The starting design was a 72-residue minibinder that lay with two helices and a loop against a GNAT-family acetyltransferase from Trueperella. All structures and binding changes described here were computed, not measured in the lab.

Target sequence: MLGASAAFWRLNAWGGEVLEREESPGLGLVLLGGEAGPTLIAYGEPGSAIPALTDLAGRGVIPARTMINREVYGALDEPLREHFGPNWGHAWDFFWADRPLAPVEHCDRVEFCAAGSAQMDGVREEIRAALLASNPISDAVGELDHLDWFFLRAPDGNIATVMGAEKVGEGIGFHGLGTVPDYRGNGYGGATMVGAVNAALERGAFIRFGVWAWNEGAMRLYTRLGITHDGAIISGRAEPFEELRGT

Starting binder sequence: MIFKFIMKKGDKKITLTLEFDPKDPDVRDKAINLFEENAPTIKKVFSDDELEDLFNQFIRSAMEEVKEARKQ

The predicted pose of the binder on its target:
Amino acid sequence: MLGASAAFWRLNAWGGEVLEREESPGLGLVLLGGEAGPTLIAYGEPGSAIPALTDLAGRGVIPARTMINREVYGALDEPLREHFGPNWGHAWDFFWADRPLAPVEHCDRVEFCAAGSAQMDGVREEIRAALLASNPISDAVGELDHLDWFFLRAPDGNIATVMGAEKVGEGIGFHGLGTVPDYRGNGYGGATMVGAVNAALERGAFIRFGVWAWNEGAMRLYTRLGITHDGAIISGRAEPFEELRGT
Amino acid sequence: MIFKFIMKKGDKKITLTLEFDPKDPDVRDKAINLFEENAPTIKKVFSDDELEDLFNQFIRSAMEEVKEARKQ
């Protein structure tokens, strides 16, 4: 179900001072301050969004990071794409939930380890191995120790799935659900997502995460589980910063 | 530098070619975008279940290649 109004801009408006905010029937927009420079988050119809983006550019506002829906991105002319970029990419779809999901088989077996806990010390290397086998994009040691982790063990005792989590304003952001290849086809990914969502909603007002735009299989799974599919996003950045995250 | 990642299924073959500067901090992002650009072609050969594995294998292999190239 495609909605005209998306929660994307509202649920991502954290981590800095609100410098500007605009809400209208065709546009949600927020500009956040931050140490690395402003972050622009916008979602809407091109007819409403382009004038707002043109105004920001004309006033000399230069975001360090921009996240907008792909329909608006496709409507940008070259000067605007250059201004709010120039480093565009990472097309992804936004998912969120603010109500518990219906339980599924195995979801009650999902375990949780908080960052820095004694429980994390006991499972750190198992989580690292499962993460590297299933979702190597999140293999930095710093990320491992700075996130909370949800995971599910298969009957043989091995970790079958992992997913990182962190507080994001009033909600919980998920990072990189991974199912170890040998354990696929058993419903463990869906079980981990349901268990994690329901546990996280006891501590946060919502959960949110992104799915790569090409991963339609994951999108179908998450929609079937009752998670809201709320938009098609693309990211723009002024500077490459991948290495800064890994330092 | 050039890194080629070859995906085979039966008689079909798809190659992702990543050109990169080992000192470029944005190589990971470029690899992610390369897969994204080629995903429609990959989907013609590989199933949804296989796509996520191929992505993860590609990124892992690309980052190992960058790591090795940076040792110079």
């Amino acid at each position: 179900m495609l909605g005209a109004s998306a929660a994307f801009w509202r649920l991502n408006a954290w981590g800095g001072e609100v410098l500007e905010r605009e809400e209208s029937p065709g546009l949600g927009l927020v500009l956040l301050g931050g140490e690395a420079g402003p972050t622009l988050i916008a979602y809407g119809e091109p007819g409403s969004a382009i004038p707002a983006l043109t105004d920001l550019a004309g006033r000399g506002v230069i975001p360090a990071r921009t996240m907008i829906n792909r329909e608006v991105y496709g409507a940008l002319d070259e000067p605007l794409r250059e201004h709010f970029g120039p480093n565009w990419g990472h097309a992804w779809d936004f998912f969120w939930a603010d109500r518990p999901l219906a339980p599924v088989e195995h979801c009650d077996r999902v375990e949780f380890c908080a960052a820095g806990s004694a429980q994390m010390d006991g499972v750190r290397e198992e989580i690292r191995a499962a993460l590297l086998a299933s979702n190597p994009i999140s293999d930095a040691v710093g990320e491992l120790d700075h996130l909370d982790w949800f995971f599910l063990r298969a009957p043989d005792g091995n970790i079958a799935t992992v997913m990182g989590a962190e507080k994001v304003g009033e909600g919980i952001g998920f990072h990189g659900l991974g199912t170890v290849p040998d354990y696929r086809g058993n419903g463990y990914g869906g079980a981990t997502m349901v268990g994690a969502v329901n546990a996280a909603l006891e501590r946060g007002a919502f959960i949110r995460f992104g799915v790569w735009a090409w991963n339609e299989g994951a999108m179908r799974l998450y929609t079937r589980l009752g998670i809201t599919h709320d938009g098609a996003i693309i990211s723009g950045r002024a500077e490459p910063f991948e290495e800064l995250r890994g330092t | 530098m050039i890194f080629k990642f070859i995906m085979k299924k039966g008689d079909k073959k798809i190659t992702l070619t990543l050109e990169f500067d080992p000192k470029d901090p944005d190589v990971r992002d470029k690899a992610i975008n390369l897969f994204e650009e080629n995903a429609p072609t990959i989907k013609k050969v590989f199933s949804d279940d296989e796509l996520e594995d191929l992505f993860n294998q590609f990124i892992r292999s690309a980052m190992e290649e960058v790591k090795e190239a940076r040792k110079q």

At the centre of the interface, binder Phe35, Ala39, Leu51 and Phe55 gathered around target Trp214, while binder Ile32 and Phe55 rested on target Ile137 and Trp212. Polar contacts bordered this patch, including salt bridges from binder Lys43, Asp48 and Asp53 to target Glu216, Arg220 and Arg184, respectively. The loop before the binder's first helix reached target Pro240.

Each mutation was made in the binder and compared with the parent, meaning the best design up to that point.

## Mutant 1: Phe55Leu

Phe55Leu replaced the second-helix ring that lay against target Ile137, Trp212 and Trp214. As modelled, it probably impaired binding severely, and the parent was kept. The mutant could not be placed reliably on the target, so its contacts were unknown. Leucine may have been too small to span the three residues.

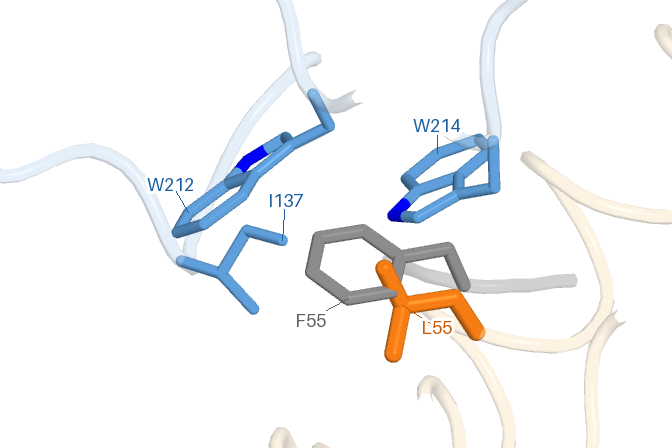
Binder Phe55Leu, with the old side chain in gray, the new one in orange, and target Ile137, Trp212 and Trp214 in blue. Throughout, dashed lines are the polar contacts of just the one model drawn; the text goes by what most predictions agree on, which may be fewer bonds.

## Mutant 2: Asn56Gln

Asn56Gln lengthened a second-helix amide that hydrogen-bonded to the backbone of target Ser134 and touched Pro136. It was expected to leave affinity about intact and was not carried forward. Gln56 bonded to target Asn135 and lay along Asn135, Pro136 and Ile137. Elsewhere, binder Glu52 gained a hydrogen bond to target Asn215, and binder Ile32 left Ile137. The gains and losses apparently balanced.

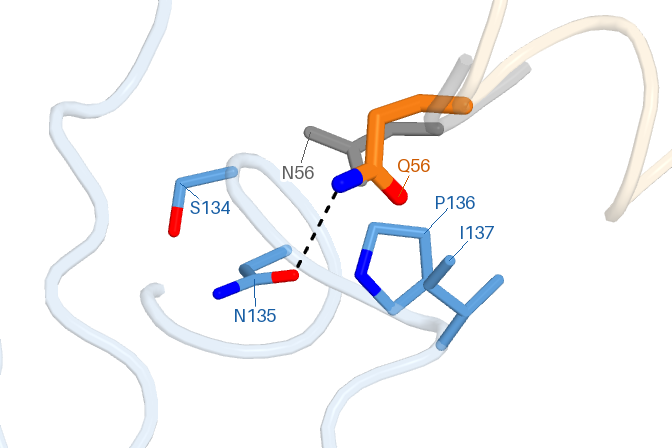
Binder Asn56Gln beside target Ser134, Asn135, Pro136 and Ile137.

## Mutant 3: Phe55Val

Phe55Val put a short, branched side chain where the ring met target Ile137, Trp212 and Trp214. The predicted consequence was greatly weakened binding, so the parent stood. No dependable bound arrangement emerged. Valine presumably left much of the hydrophobic patch uncovered, and it is also a poor helix former.

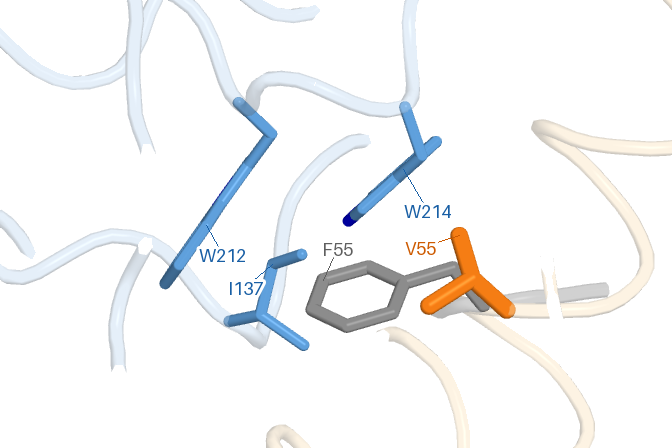
Binder Phe55Val with target Ile137, Trp212 and Trp214.

## Mutant 4: Asp53Glu

Asp53Glu extended the second-helix acid that touched target Arg184 and formed a salt bridge with it. In the prediction it probably made no difference to binding, and it was not adopted. Glu53 kept both interactions, and binder Arg28 gained a salt bridge to target Asp139. The flexible arginine likely accommodated either length of acid.

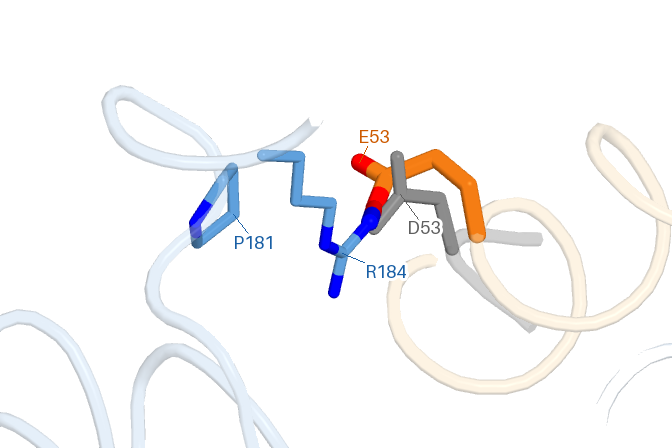
Binder Asp53Glu near target Pro181 and Arg184.

## Mutant 5: Leu51Tyr

Leu51Tyr introduced an aromatic ring where a second-helix leucine rested on target Trp214. It was expected to lower affinity sharply, and leucine stayed. The binder's position was too uncertain to assign contacts. Tyrosine may have been too bulky or polar for the space beside the tryptophan.

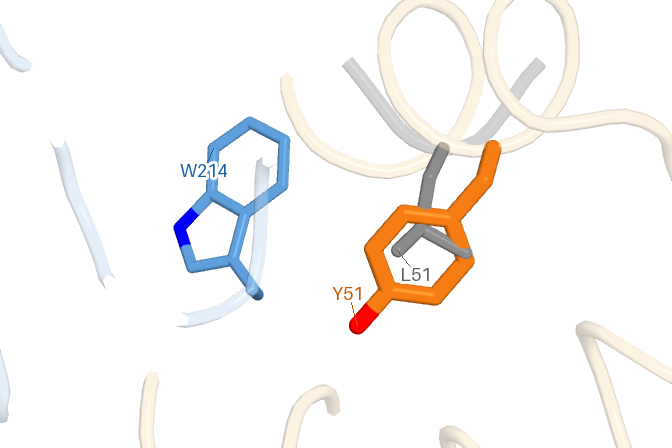
Binder Leu51Tyr beside target Trp214.

## Mutant 6: Asp26Phe

Asp26Phe exchanged a loop acid that touched target Pro240 for an aromatic residue. The predicted consequence was strengthened binding, and this mutant became the parent. Phe26 kept Pro240 and also reached target Asn87 and Glu239. Binder Pro25 settled on Pro240 too, and binder Asn33 bonded to the backbone of target Trp88, although binder Asp29 and Ile32 lost their packing against target His90 and Ile137, respectively. The broad ring plausibly covered this edge of the site better than a small, charged group.

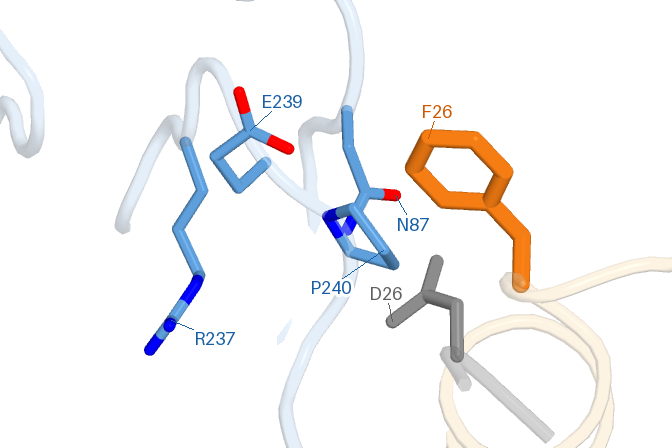
Binder Asp26Phe with target Asn87, Arg237, Glu239 and Pro240.

## Mutant 7: Asp53Asn

Asp53Asn removed the charge that paired with target Arg184. Modelled binding was probably unaffected, and the parent was retained. Asn53 replaced the salt bridge with a hydrogen bond to the same arginine. Together with Asp53Glu, this suggested that a polar partner was enough here, charged or not.

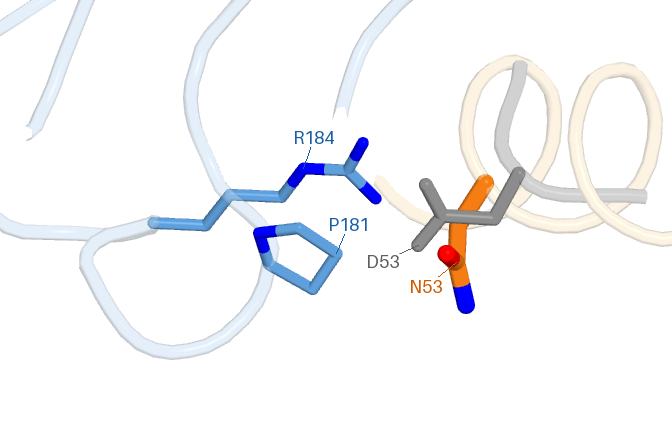
Binder Asp53Asn near target Pro181 and Arg184.

## Mutant 8: Phe55Ile

Phe55Ile swapped the ring on target Ile137, Trp212 and Trp214 for a branched aliphatic group. It was expected to lower affinity greatly and was dropped. The prediction gave no trustworthy placement for the binder. Hydrophobicity alone seemed insufficient without the size and flat face of phenylalanine.

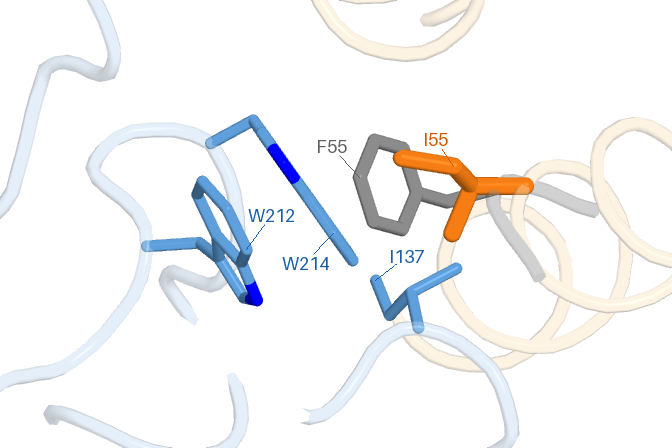
Binder Phe55Ile with target Ile137, Trp212 and Trp214.

## Mutant 9: Leu51Ala

Leu51Ala cut the side chain resting on target Trp214 back to a methyl group. The computed consequence was weakened binding, leaving the parent unchanged. Ala51 only grazed Trp214, and binder Lys43 stopped packing against it, though binder Asp29 regained its packing on target His90. Given the tyrosine result, this position appeared to suit a medium-sized hydrophobic residue.

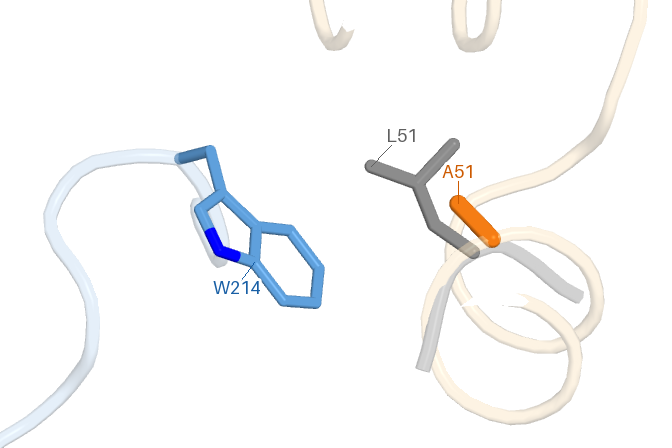
Binder Leu51Ala beside target Trp214.

## Mutant 10: Glu36Asn

Glu36Asn shortened and neutralized a first-helix residue that touched target Ala91 and hydrogen-bonded to its backbone. As modelled, it probably impaired binding, and it was not kept. Asn36 bonded instead to target Trp214 and the Gly89 backbone, while binder Asn33 met Gly89 and lost its bond to target Trp88. The rearranged network may have been less favorable, but the contacts did not clearly explain the loss.

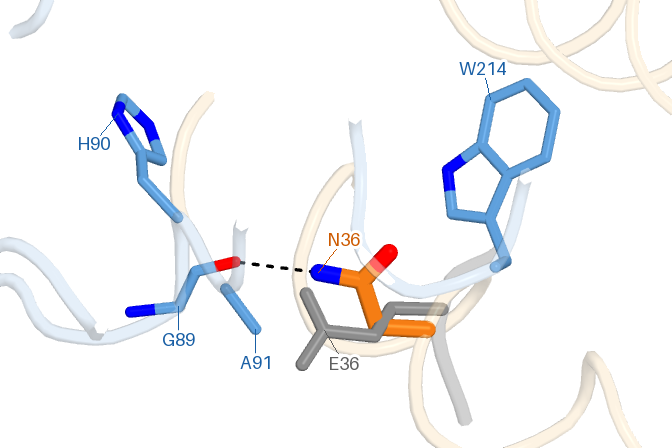
Binder Glu36Asn with target Gly89, His90, Ala91 and Trp214.

## Mutant 11: Arg60Leu

Arg60Leu replaced a second-helix arginine that, in the parent, leaned on target Pro136. It was expected to raise affinity substantially, and the mutant, now Asp26Phe+Arg60Leu, became the parent. Leu60 covered both Pro136 and Ile137 of the target. These nonpolar loop residues likely suited a compact hydrocarbon better than a long, charged side chain that is costly to remove from water.

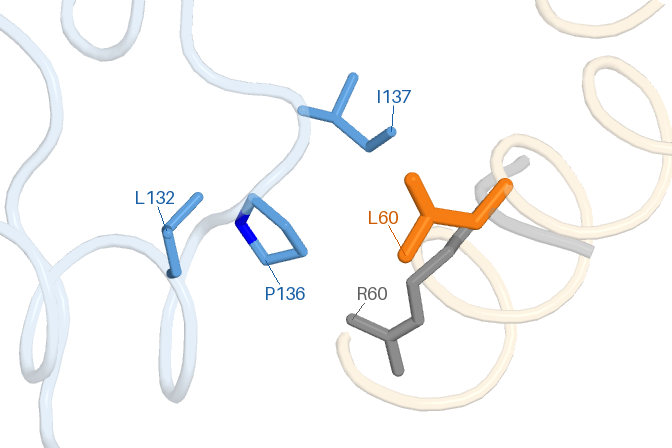
Binder Arg60Leu near target Leu132, Pro136 and Ile137.

## Mutant 12: Phe55Leu

Phe55Leu was made again in the updated parent, where the ring still met target Ile137, Trp212 and Trp214. The predicted consequence was much weaker binding, and phenylalanine stayed. Leu55 reached Ile137 and Trp212 but not Trp214. New contacts from binder Glu36, Asp48 and Asn56 to target Ala91, Gly217 and Asn135 did not compensate, supporting the idea that position 55 had to bridge the whole patch.

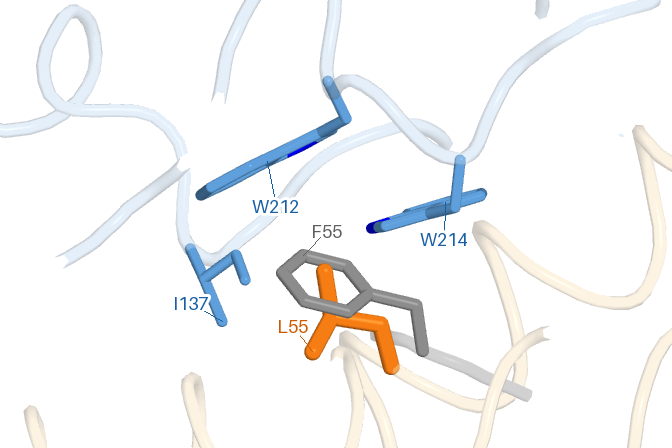
Binder Phe55Leu with target Ile137, Trp212 and Trp214.

## Mutant 13: Asn33His

Asn33His altered a first-helix amide that hydrogen-bonded to the backbone of target Trp88 and His90. In the prediction it probably impaired binding, and it was set aside. His33 made neither bond and only brushed target Gly89, although binder Arg28 reached target Phe241 and binder Glu36 bonded to target Ala91. The ring presumably could not reproduce the amide's bonding geometry.

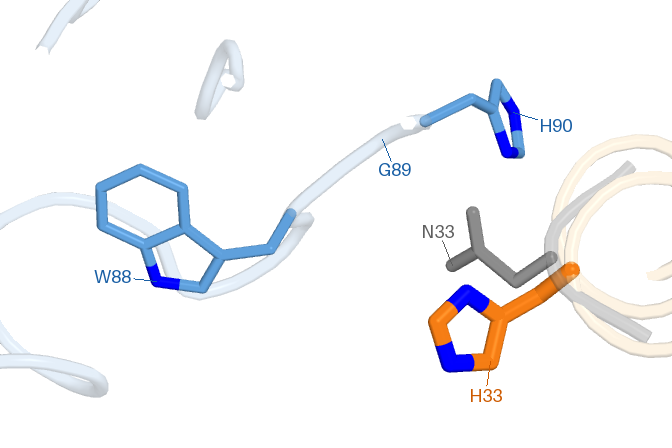
Binder Asn33His beside target Trp88, Gly89 and His90.

## Mutant 14: Asn56Leu

Asn56Leu put a nonpolar side chain in place of the amide, which in this parent touched target Pro136 and Ile137. It was expected to lower affinity, so the parent stood. Leu56 kept only Ile137. Since glutamine had been tolerated earlier, an amide may have fitted this loop and its polar groups better than a branched hydrocarbon.

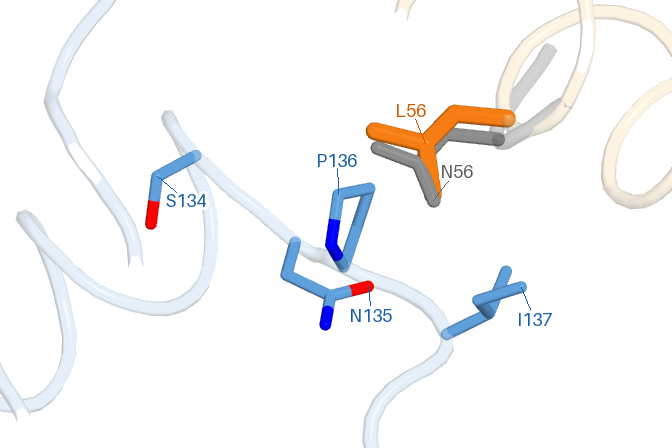
Binder Asn56Leu beside target Ser134, Asn135, Pro136 and Ile137.

## Mutant 15: Phe55Ala

Phe55Ala removed the ring lying across target Ile137, Trp212 and Trp214. The computed consequence was severely weakened binding, and the mutation was discarded. Ala55 touched only Trp214, and binder Leu60 also lost target Ile137. The missing bulk likely left a gap in the core and disturbed neighboring packing.

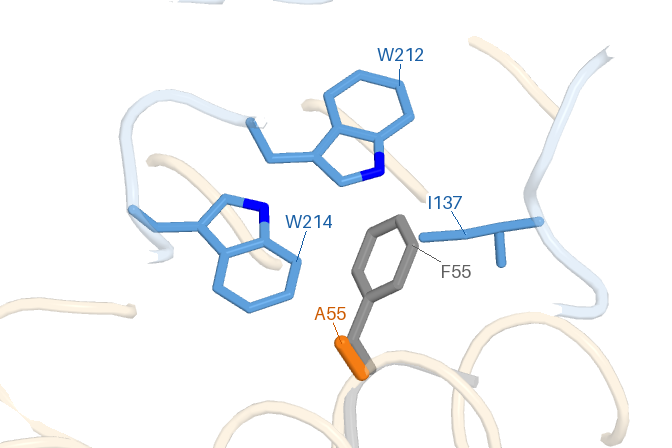
Binder Phe55Ala with target Ile137, Trp212 and Trp214.

## Mutant 16: Arg28Ile

Arg28Ile replaced a first-helix arginine that hydrogen-bonded to the backbone of target Ile137. Modelled binding was probably impaired, and arginine was retained. Ile28 lay against target Phe241 and Glu242 instead, and binder Asp29 and Ile32 also met Phe241. The added packing apparently did not make up for the arginine's reach and hydrogen bonding.

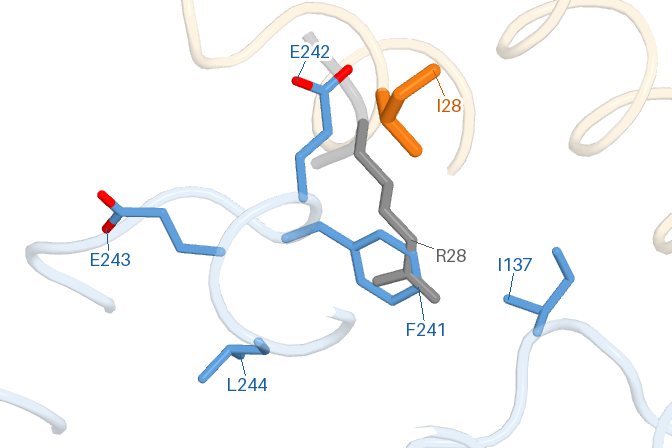
Binder Arg28Ile with target Ile137, Phe241, Glu242, Glu243 and Leu244.

## Mutant 17: Pro25Lys

Pro25Lys placed a positive charge in the binder's loop, where proline had touched target Pro240. It was expected to raise affinity, and this mutant became the parent. Lys25 kept the Pro240 contact and formed a salt bridge with target Glu239. Binder Asp29 gained a bond to the backbone of target Phe241, and binder Glu36 came against target Trp214. Charge pairing was a likely cause, perhaps helped by a less rigid loop.

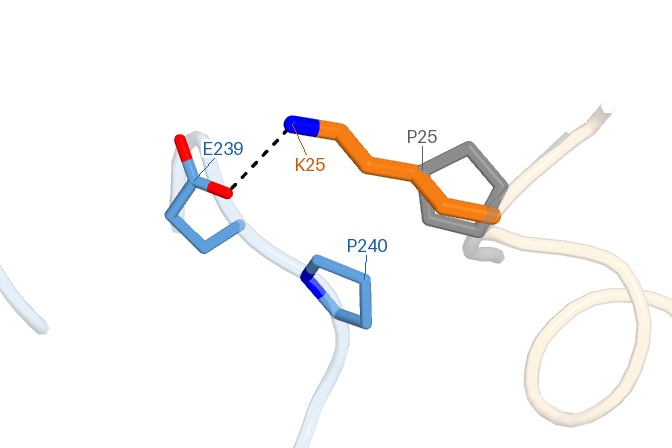
Binder Pro25Lys near target Glu239 and Pro240.

## Mutant 18: Asp48Ile

Asp48Ile replaced a second-helix acid that sat against target Gly217 and formed a salt bridge with Arg220. The predicted consequence was weakened binding, and the parent was kept. Ile48 still touched Gly217 but could not pair with the arginine, which likely accounted for the loss.

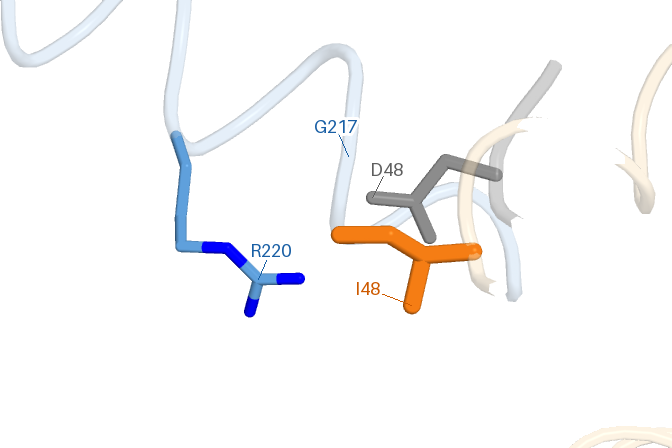
Binder Asp48Ile near target Gly217 and Arg220.

## The best design and the target's preferences

The best design was Pro25Lys+Asp26Phe+Arg60Leu. It was predicted to bind far better than the starting design, and its interface was modelled with confidence.

Final binder sequence: MIFKFIMKKGDKKITLTLEFDPKDKFVRDKAINLFEENAPTIKKVFSDDELEDLFNQFILSAMEEVKEARKQ

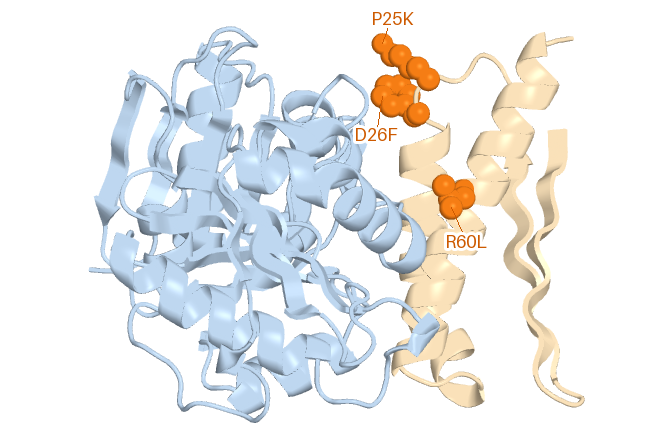
The whole final complex, with the target in pale blue, the binder in pale orange, and the side chains of Pro25Lys+Asp26Phe+Arg60Leu as orange spheres.

The predictions favored a closely fitted hydrophobic core. Binder Phe55 spanned target Ile137, Trp212 and Trp214, and every smaller aliphatic replacement tried fared far worse. At binder position 51, leucine suited Trp214 better than alanine or tyrosine. Leucine at binder position 60, over target Pro136 and Ile137, gave the largest predicted gain. In the binder's loop, an aromatic residue at 26 and a lysine at 25 were favored against target Glu239 and Pro240.

Around the core, the predictions favored specific polar residues on the binder: Asn33 against the target backbone near Trp88, an acid at 48 facing target Arg220, and an amide at 56 along the loop carrying target Pro136. Binder Arg28 and Glu36 each outperformed the one replacement tried, although their contacts varied between models and Arg28 was not part of the final interface. Binder position 53 accepted aspartate, glutamate or asparagine opposite target Arg184. The changes to avoid, by these predictions, were shrinking Phe55, markedly resizing Leu51, using histidine at 33 or asparagine at 36, and putting branched hydrocarbons at 28, 48 or 56.